# Fitting a Nanobody to a Strand and Helix on a Bacterial Kinase

How can a binder cover greasy side chains without stranding the charged groups beside them? That is the problem on this kinase from Microbacteriaceae, where a strand and a neighboring helix mix hydrophobic, acidic and basic residues in one surface.

Target sequence: MATFAVVVNGAPASGKTTLSRILRAELDLPLVAKDAVKEALVEAVGAPLPTRDLGGLSQDVVWRVVGMIDGPVLVESFWGTGRDEEFFARGLKVAGVTSGVEIWCEAPLEVLRERFTTRPRHAVHDDANRMPEWEASARTARPISGFPVIRVDTTGPVDTAQLAAELRTMIPTPPDGQQHSA

Starting nanobody (VHH): QWQLVESGGGLVQAGGSLRLSCTASGRISSGNPFGWYRQTAGNEREWVAYIFGQRATYYADSVKGRFTISRDNAKNTVYLQMNSLKPEDTAVYYCAAAKEHYGGSNSPDSMDSWGQGTPVTVSS

Modelled complex:
């Protein structure tokens, strides 16, 4: 059976982490989030790791874990336009994902900048030293998957119950007798 | 910017059925949402149905269970199947399309293109 993915994408500070956690609970689906994987790796090692190498490794782990999951999955990361298209496409093949929907979390650049500079984060992310890279990526970022796109404006409140209901109409029914998670 | 052309309207008895079609002048894809709206004299345009992708469909409470929106992207066409019609369904029906779909949004203010409308009259 082909794996279906709900891809939660957006620039750092776009609200994608919060939204993905809410959708996990409302949809009762597994969530594989790159930043959670990255944090777990650093905690397991107990020593500093190069941020750029760790980001790539963490994304590879995400796709391999998605490949272990039967049925629909939430995947949350930032995939930058002009940078990550080929990596995203290869990741889909590694995971066996053949269909999906992309949730693109967005807000005005100034709102994103304010959030990025003021939010608390695990030290592994090194947000202050990555500001120039973030700025370049956030300015040009757009949906990258080739799946149907649902844009979500996170500047204000999001009706997550309605969004979850919409997603339920798009997600395939799982095979009988293989998965009935609660 | 699509030109959208509705067809299939007309006069029908209460309890009857009609199928409206909306044909777009350009290529459409699953990423382009479409909606059906209706308007009676002296009132604002009212949302009726909306489709994103092939299966994400939404309906106003007043039409749930009676109306079905669908699309055939190969024909650049969107349909509204209207069953169990009531006199209060009498209106001019408009098709609308957008380039982008926002989550949880079914507002007509998000639509980029509108058809000219097709009248539907349901007689008692």
């Amino acid at each position: 059976m082909a794996t279906f993915a709900v891809v939660v994408n957006g620039a750092p500070a776009s609200g994608k982490t919060t939204l993905s956690r809410i959708l996990r609970a409302e949809l009762d689906l597994p969530l594989v989030a790159k930043d959670a994987v990255k944090e777990a790796l650093v905690e397991a090692v107990g020593a500093p790791l190069p941020t750029r190498d760790l980001g790539g490794l963490s994304q590879d782990v995400v796709w391999r874990v998605v490949g272990m999951i039967d049925g629909p999955v939430l995947v949350e990361s930032f995939w930058g336009t002009g940078r990550d298209e080929e990596f995203f496409a290869r990741g889909l093949k590694v995971a066996g994902v053949t269909s999906g929907v992309e949730i693109w979390c967005e807000a005005p650049l100034e709102v994103l900048r304010e959030r990025f500079t003021t939010r608390p984060r695990h030290a592994v992310h090194d947000d202050a030293n990555r500001m120039p890279e973030w700025e370049a990526s956030a300015r040009t970022a757009r949906p990258i998957s080739g799946f149907p796109v649902i844009r979500v404006d996170t500047t204000g409140p999001v009706d997550t119950a309605q969004l979850a209901a919409e997603l339920r109409t798009m997600i395939p029914t799982p095979p009988d007798g293989q998965q009935h998670s609660a | 910017q699509w030109q959208l052309v509705e067809s299939g309207g007309g006069l029908v008895q209460a309890g009857g059925s009609l199928r409206l079609s909306c044909t777009a002048s350009g290529r459409i894809s699953s990423g382009n949402p479409f909606g059906w709206y209706r308007q009676t004299a002296g009132n604002e345009r009212e949302w009726v149905a909306y489709i994103f992708g092939q299966r994400a469909t939404y309906y106003a409470d007043s039409v749930k269970g009676r109306f079905t929106i669908s699309r055939d992207n190969a024909k650049n066409t969107v349909y509204l199947q209207m069953n169990s019609l009531k006199p209060e369904d009498t209106a001019v029906y408009y098709c609308a399309a957008a380039k982008e779909h926002y989550g949880g949004s079914n507002s007509p203010d998000s639509m980029d293109s509108w058809g000219q409308g097709t009248p539907v009259t349901v007689s008692s």

All structures and binding effects here are computed, not measured. Numbering runs sequentially along each chain rather than by an antibody scheme. Each candidate is built on the current lead, the best design so far.

## Y102S

True or false: relative to the starting design, Y102S in CDR3 would favor binding?

Result: False; it is predicted to disfavor binding. Y102 lies against the target's E106 and R151 and hydrogen-bonds to E106. With serine, the nanobody cannot be placed reliably, so a supporting role for the ring is only an inference. Y102 stays.

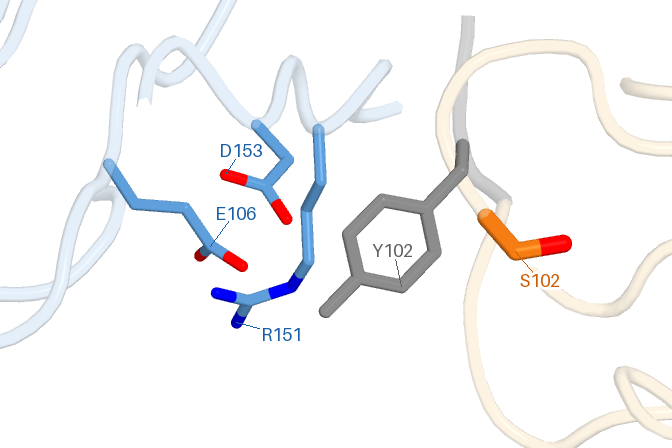
Y102S laid onto the earlier pose near target E106, R151 and D153, with the old side chain gray, the new one orange and target residues blue. Here and below, any dashes link polar atoms that lie close in one sampled model; the text goes by what most predictions agree on, which may be fewer bonds.

## Y58R

How does the Y58R candidate, edited in CDR2, bind compared with the current lead?

Result: It is predicted to bind far more tightly. Tyrosine only grazes E166 on the target's helix, whereas arginine forms a salt bridge with it. Meeting that acid with a long, positive side chain probably explains the gain. Y58R is carried forward.

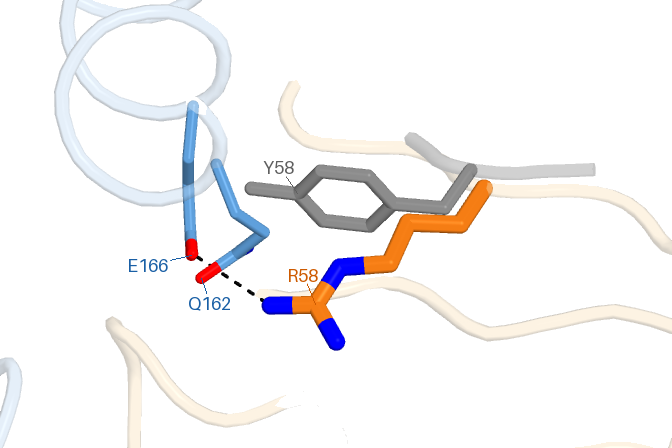
Y58R beside target Q162 and E166.

## G103F

Does G103F in CDR3 enhance affinity over the current lead?

Result: Yes, predicted affinity is enhanced. Glycine offers only a backbone hydrogen bond to target R151. Phenylalanine keeps it and settles against target I150, V158, D159, Q162 and L163, spanning strand, loop and helix. This packing apparently outweighs the losses: binder Y102 lets go of target E106, and binder G104 loses its backbone hydrogen bond to target Q162. G103F joins the lead.

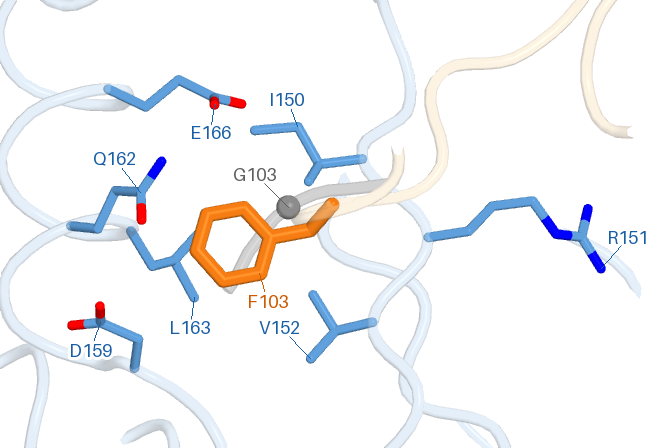
G103F among target I150, R151, D159, Q162 and L163.

## H101A

Which direction does affinity move with H101A in CDR3?

Result: Downward, by prediction. Histidine rests against target I150 and E166, hydrogen-bonds to E166 and pairs with the backbone of R151. Alanine keeps the I150 and R151 contacts and adds a backbone bond to target V149, but cannot reach E166. That loss may be the cost, although binder F103 also slips off target I150. H101 stays.

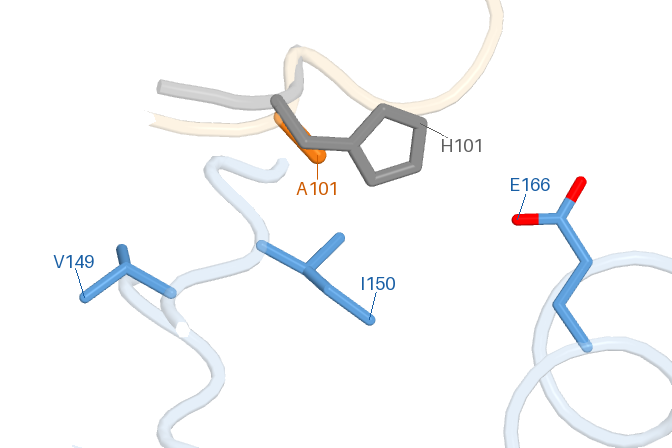
H101A near target V149, I150 and E166.

## F52M

Would one anticipate that F52M, in CDR2, binds less well than the current lead?

Result: Yes, much weaker binding is predicted. F52 covers a hydrophobic patch formed by target P148, I150 and M170. Methionine misses P148, and binder R55 loses its hydrogen bond to the backbone of target T169. A flexible chain seems a poor substitute for a broad, flat ring, and F52 is retained.

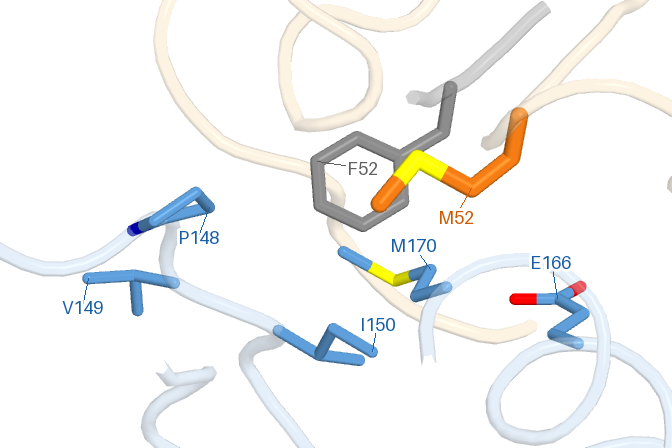
F52M with target P148, I150 and M170.

## Y102P

With Y102P, is binding increased, decreased or unchanged relative to the current lead?

Result: Decreased, and sharply, in the prediction. In this lead, Y102 leans only on target R151. Proline yields no trustworthy pose, so contacts cannot settle the cause. It removes the aromatic ring and restricts the backbone, which could disturb the neighbors that pair with the target's strand. The edit is dropped.

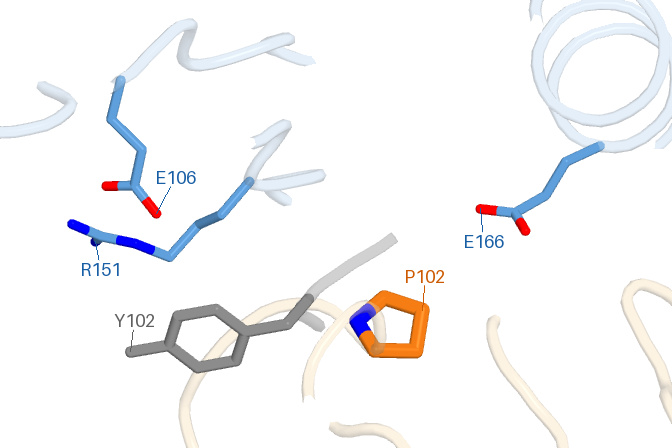
Y102P laid onto the earlier pose near target E106, R151 and E166.

## Q54E/N106Y

True or false: relative to the current lead, Q54E/N106Y, in CDR2 and CDR3 respectively, would favor binding?

Result: True; stronger binding is predicted. Neither position touches the target steadily, before or after. Binder R58 gains packing against target Q162, but the contacts do not really explain the improvement, and neither edit can be credited alone. Both are carried forward.

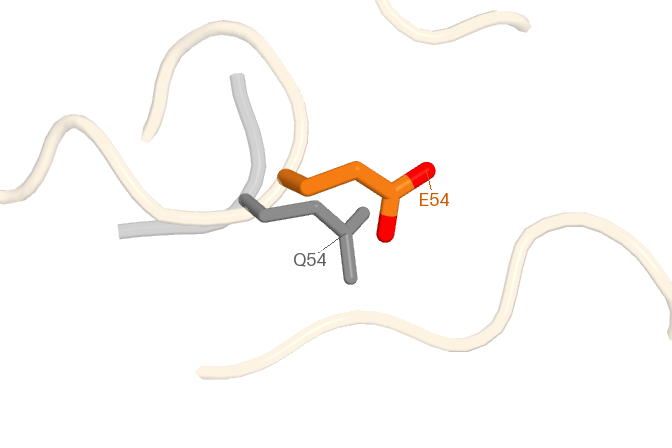
Q54E, with no target residue close enough to be drawn.

## F103I

How does the F103I candidate bind compared with the current lead?

Result: It is predicted to bind more weakly. Isoleucine preserves the backbone bond to target R151 and the packing against Q162 and L163, but trades target I150, V158 and D159 for V152 and E166. The shorter, branched side chain probably spans this surface less well than the ring. F103 stays.

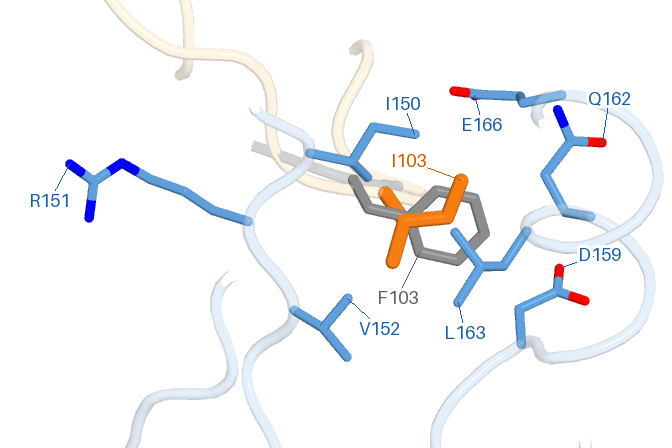
F103I among target I150, V152, D159, Q162, L163 and E166.

## E100S

Does E100S in CDR3 enhance affinity over the current lead?

Result: No, predicted affinity is greatly diminished. E100 lies along target R151 and forms a salt bridge with it. Serine is short and neutral, and no dependable pose emerges. Loss of the charge pair is the likely cause, and E100 is kept.

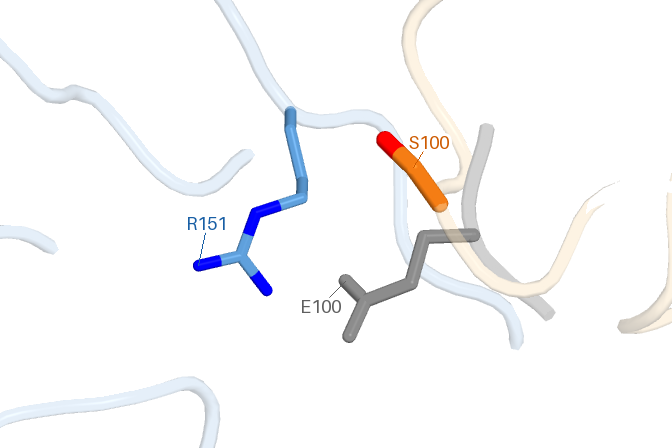
E100S laid onto the earlier pose beside target R151.

## H101F

Which direction does affinity move with H101F?

Result: Steeply downward, as computed. Phenylalanine reproduces histidine's packing against target I150 and E166 and its backbone bond to R151, but cannot hydrogen-bond to E166. This suggests that a ring alone is not enough: a carboxylate that is covered also needs a suitable polar partner. The lead is unchanged.

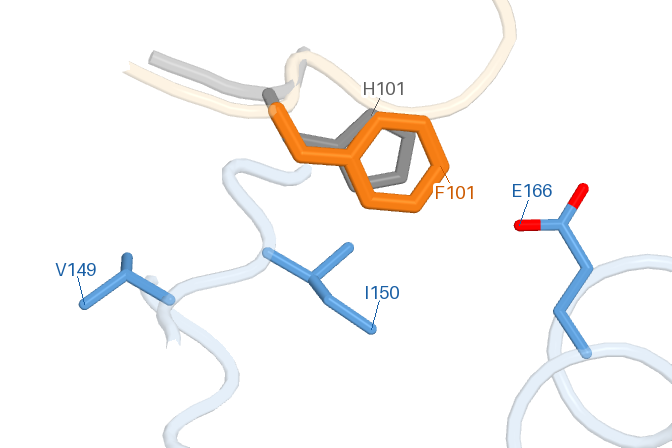
H101F near target V149, I150 and E166.

## H101W

Would one anticipate that H101W binds less well than the current lead?

Result: Yes, far weaker binding is expected. Tryptophan retains histidine's packing, reaches target M170 and adds a backbone bond to V149, yet the hydrogen bond to target E166 disappears. Indole has an NH donor, but the larger ring presumably puts it in an unsuitable place. Histidine remains.

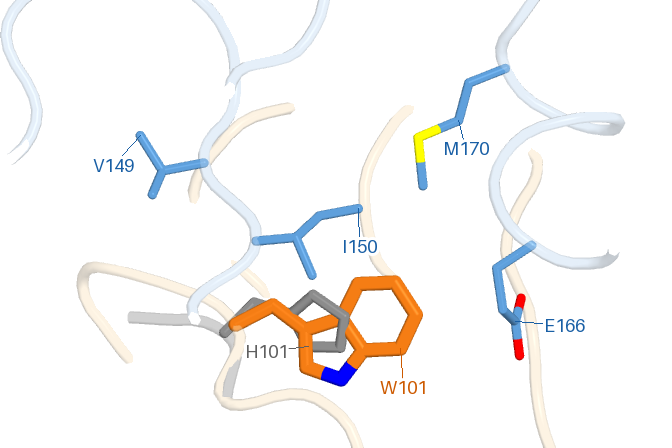
H101W with target V149, I150, E166 and M170.

## E100Y

With E100Y, is binding increased, decreased or unchanged?

Result: Greatly decreased, by prediction. Tyrosine touches target P143 and V149 as well as R151, but gives up the salt bridge. The pose shifts, and binder A56, R58 and H101 lose packing against the target's helix. Wider contact at this position apparently cannot replace the charge, and E100 stays.

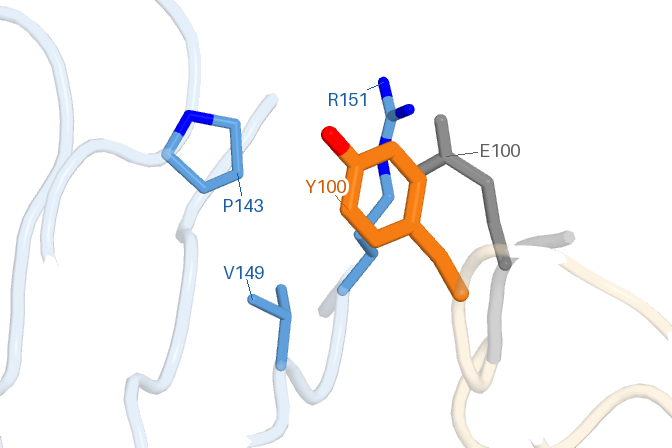
E100Y beside target P143, V149 and R151.

## F52L

True or false: relative to the current lead, F52L would favor binding?

Result: False; it is predicted to disfavor binding strongly. In this lead, F52 covers target P148, V149, I150 and M170, while leucine reaches only M170. Binder R55 again loses its bond to target T169. As with methionine, hydrophobicity without the ring's shape seems insufficient. F52 is kept.

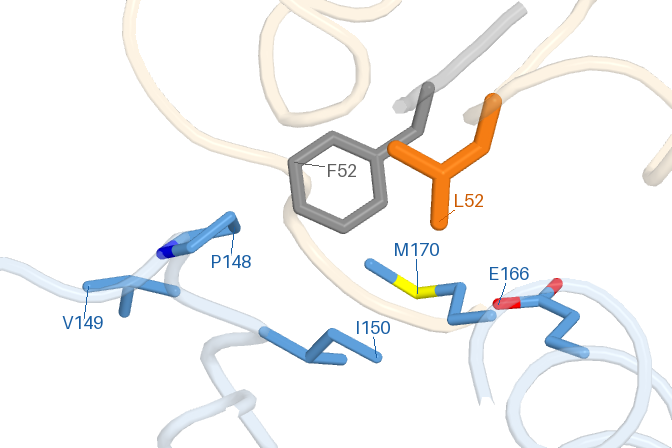
F52L with target P148, V149, I150 and M170.

## E100Y/F103L

How does the E100Y/F103L candidate bind compared with the current lead?

Result: It is predicted to bind far more weakly. Y100 rests on target R151 without a salt bridge. L103, like isoleucine, exchanges target I150, V158 and D159 for V152 and E166, and CDR2 loses contacts with the helix. E100Y is already very costly alone, so leucine's share is unknown. Neither edit is kept.

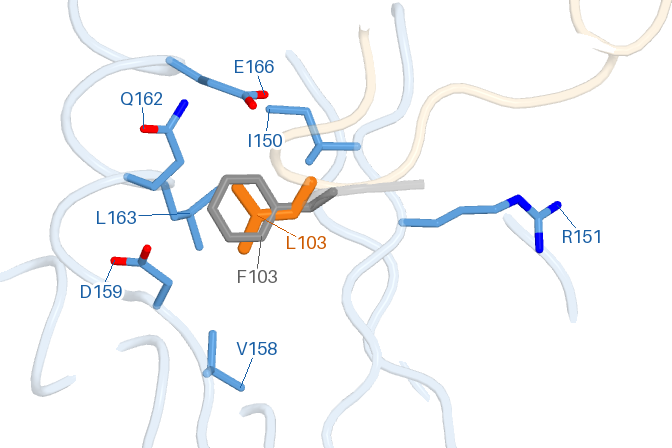
F103L among target I150, V158, D159, Q162, L163 and E166.

## F52R

Does F52R enhance affinity over the current lead?

Result: No, modelled affinity is much diminished. Arginine still touches target I150 and M170 and gains a salt bridge to E166 and a backbone hydrogen bond with T169. However, it leaves target P148 and V149, while binder R55 and R58 lose helix contacts. Putting a charge on this hydrophobic patch probably costs more than the bridge returns. F52 stays.

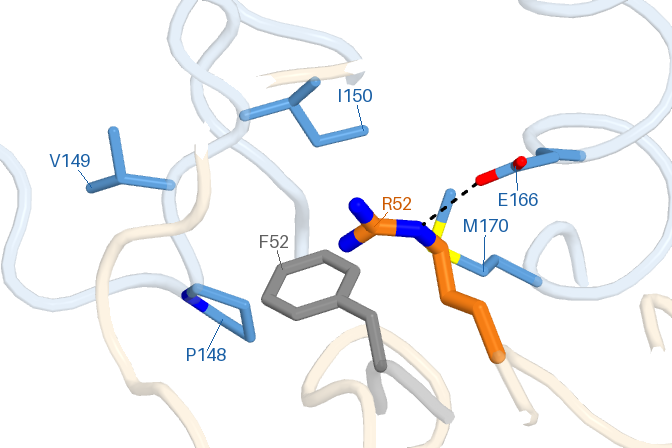
F52R with target P148, V149, I150, E166 and M170.

## The resulting design

The best design in the series carries Q54E/Y58R/G103F/N106Y and is predicted to bind far better than the start, with a confidently modelled interface.

Final sequence: QWQLVESGGGLVQAGGSLRLSCTASGRISSGNPFGWYRQTAGNEREWVAYIFGERATRYADSVKGRFTISRDNAKNTVYLQMNSLKPEDTAVYYCAAAKEHYFGSYSPDSMDSWGQGTPVTVSS

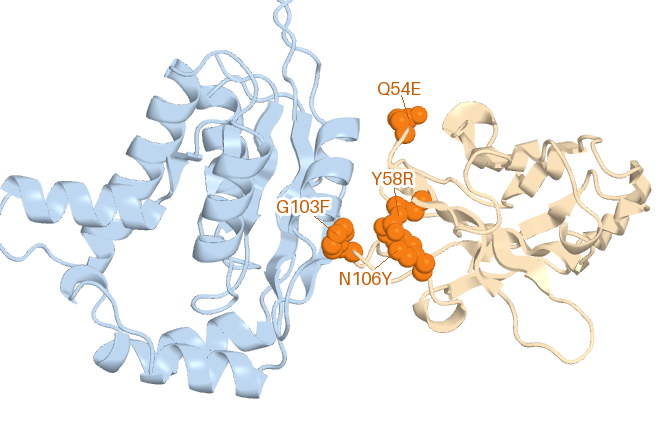
The whole final complex, with the target pale blue, the binder pale orange and the side chains that differ from the start as orange spheres.

## What this target wants from a binder

The predictions favor a CDR3 that pairs with the backbone of target R151 through binder positions 101 and 103. Around that pairing, they favor glutamate at 100 for the charge of target R151, histidine at 101 to hydrogen-bond with target E166, tyrosine at 102 against R151, and phenylalanine at 103 to span strand and helix.

In CDR2, they favor phenylalanine at 52 over the hydrophobic patch around target I150 and M170. Arginine is preferred to tyrosine at 58, although its salt bridge to target E166 does not persist: in the final model it lies against target Q162. Binder E54 and Y106 are favored as a pair, for reasons the contacts leave open.

The predictions argue against removing the acid at 100, replacing histidine at 101 with a side chain that misses its hydrogen bond, putting serine or proline at 102, or giving up the rings at 52 and 103. On this surface, matching shape and polarity appears to matter more than simply adding contacts.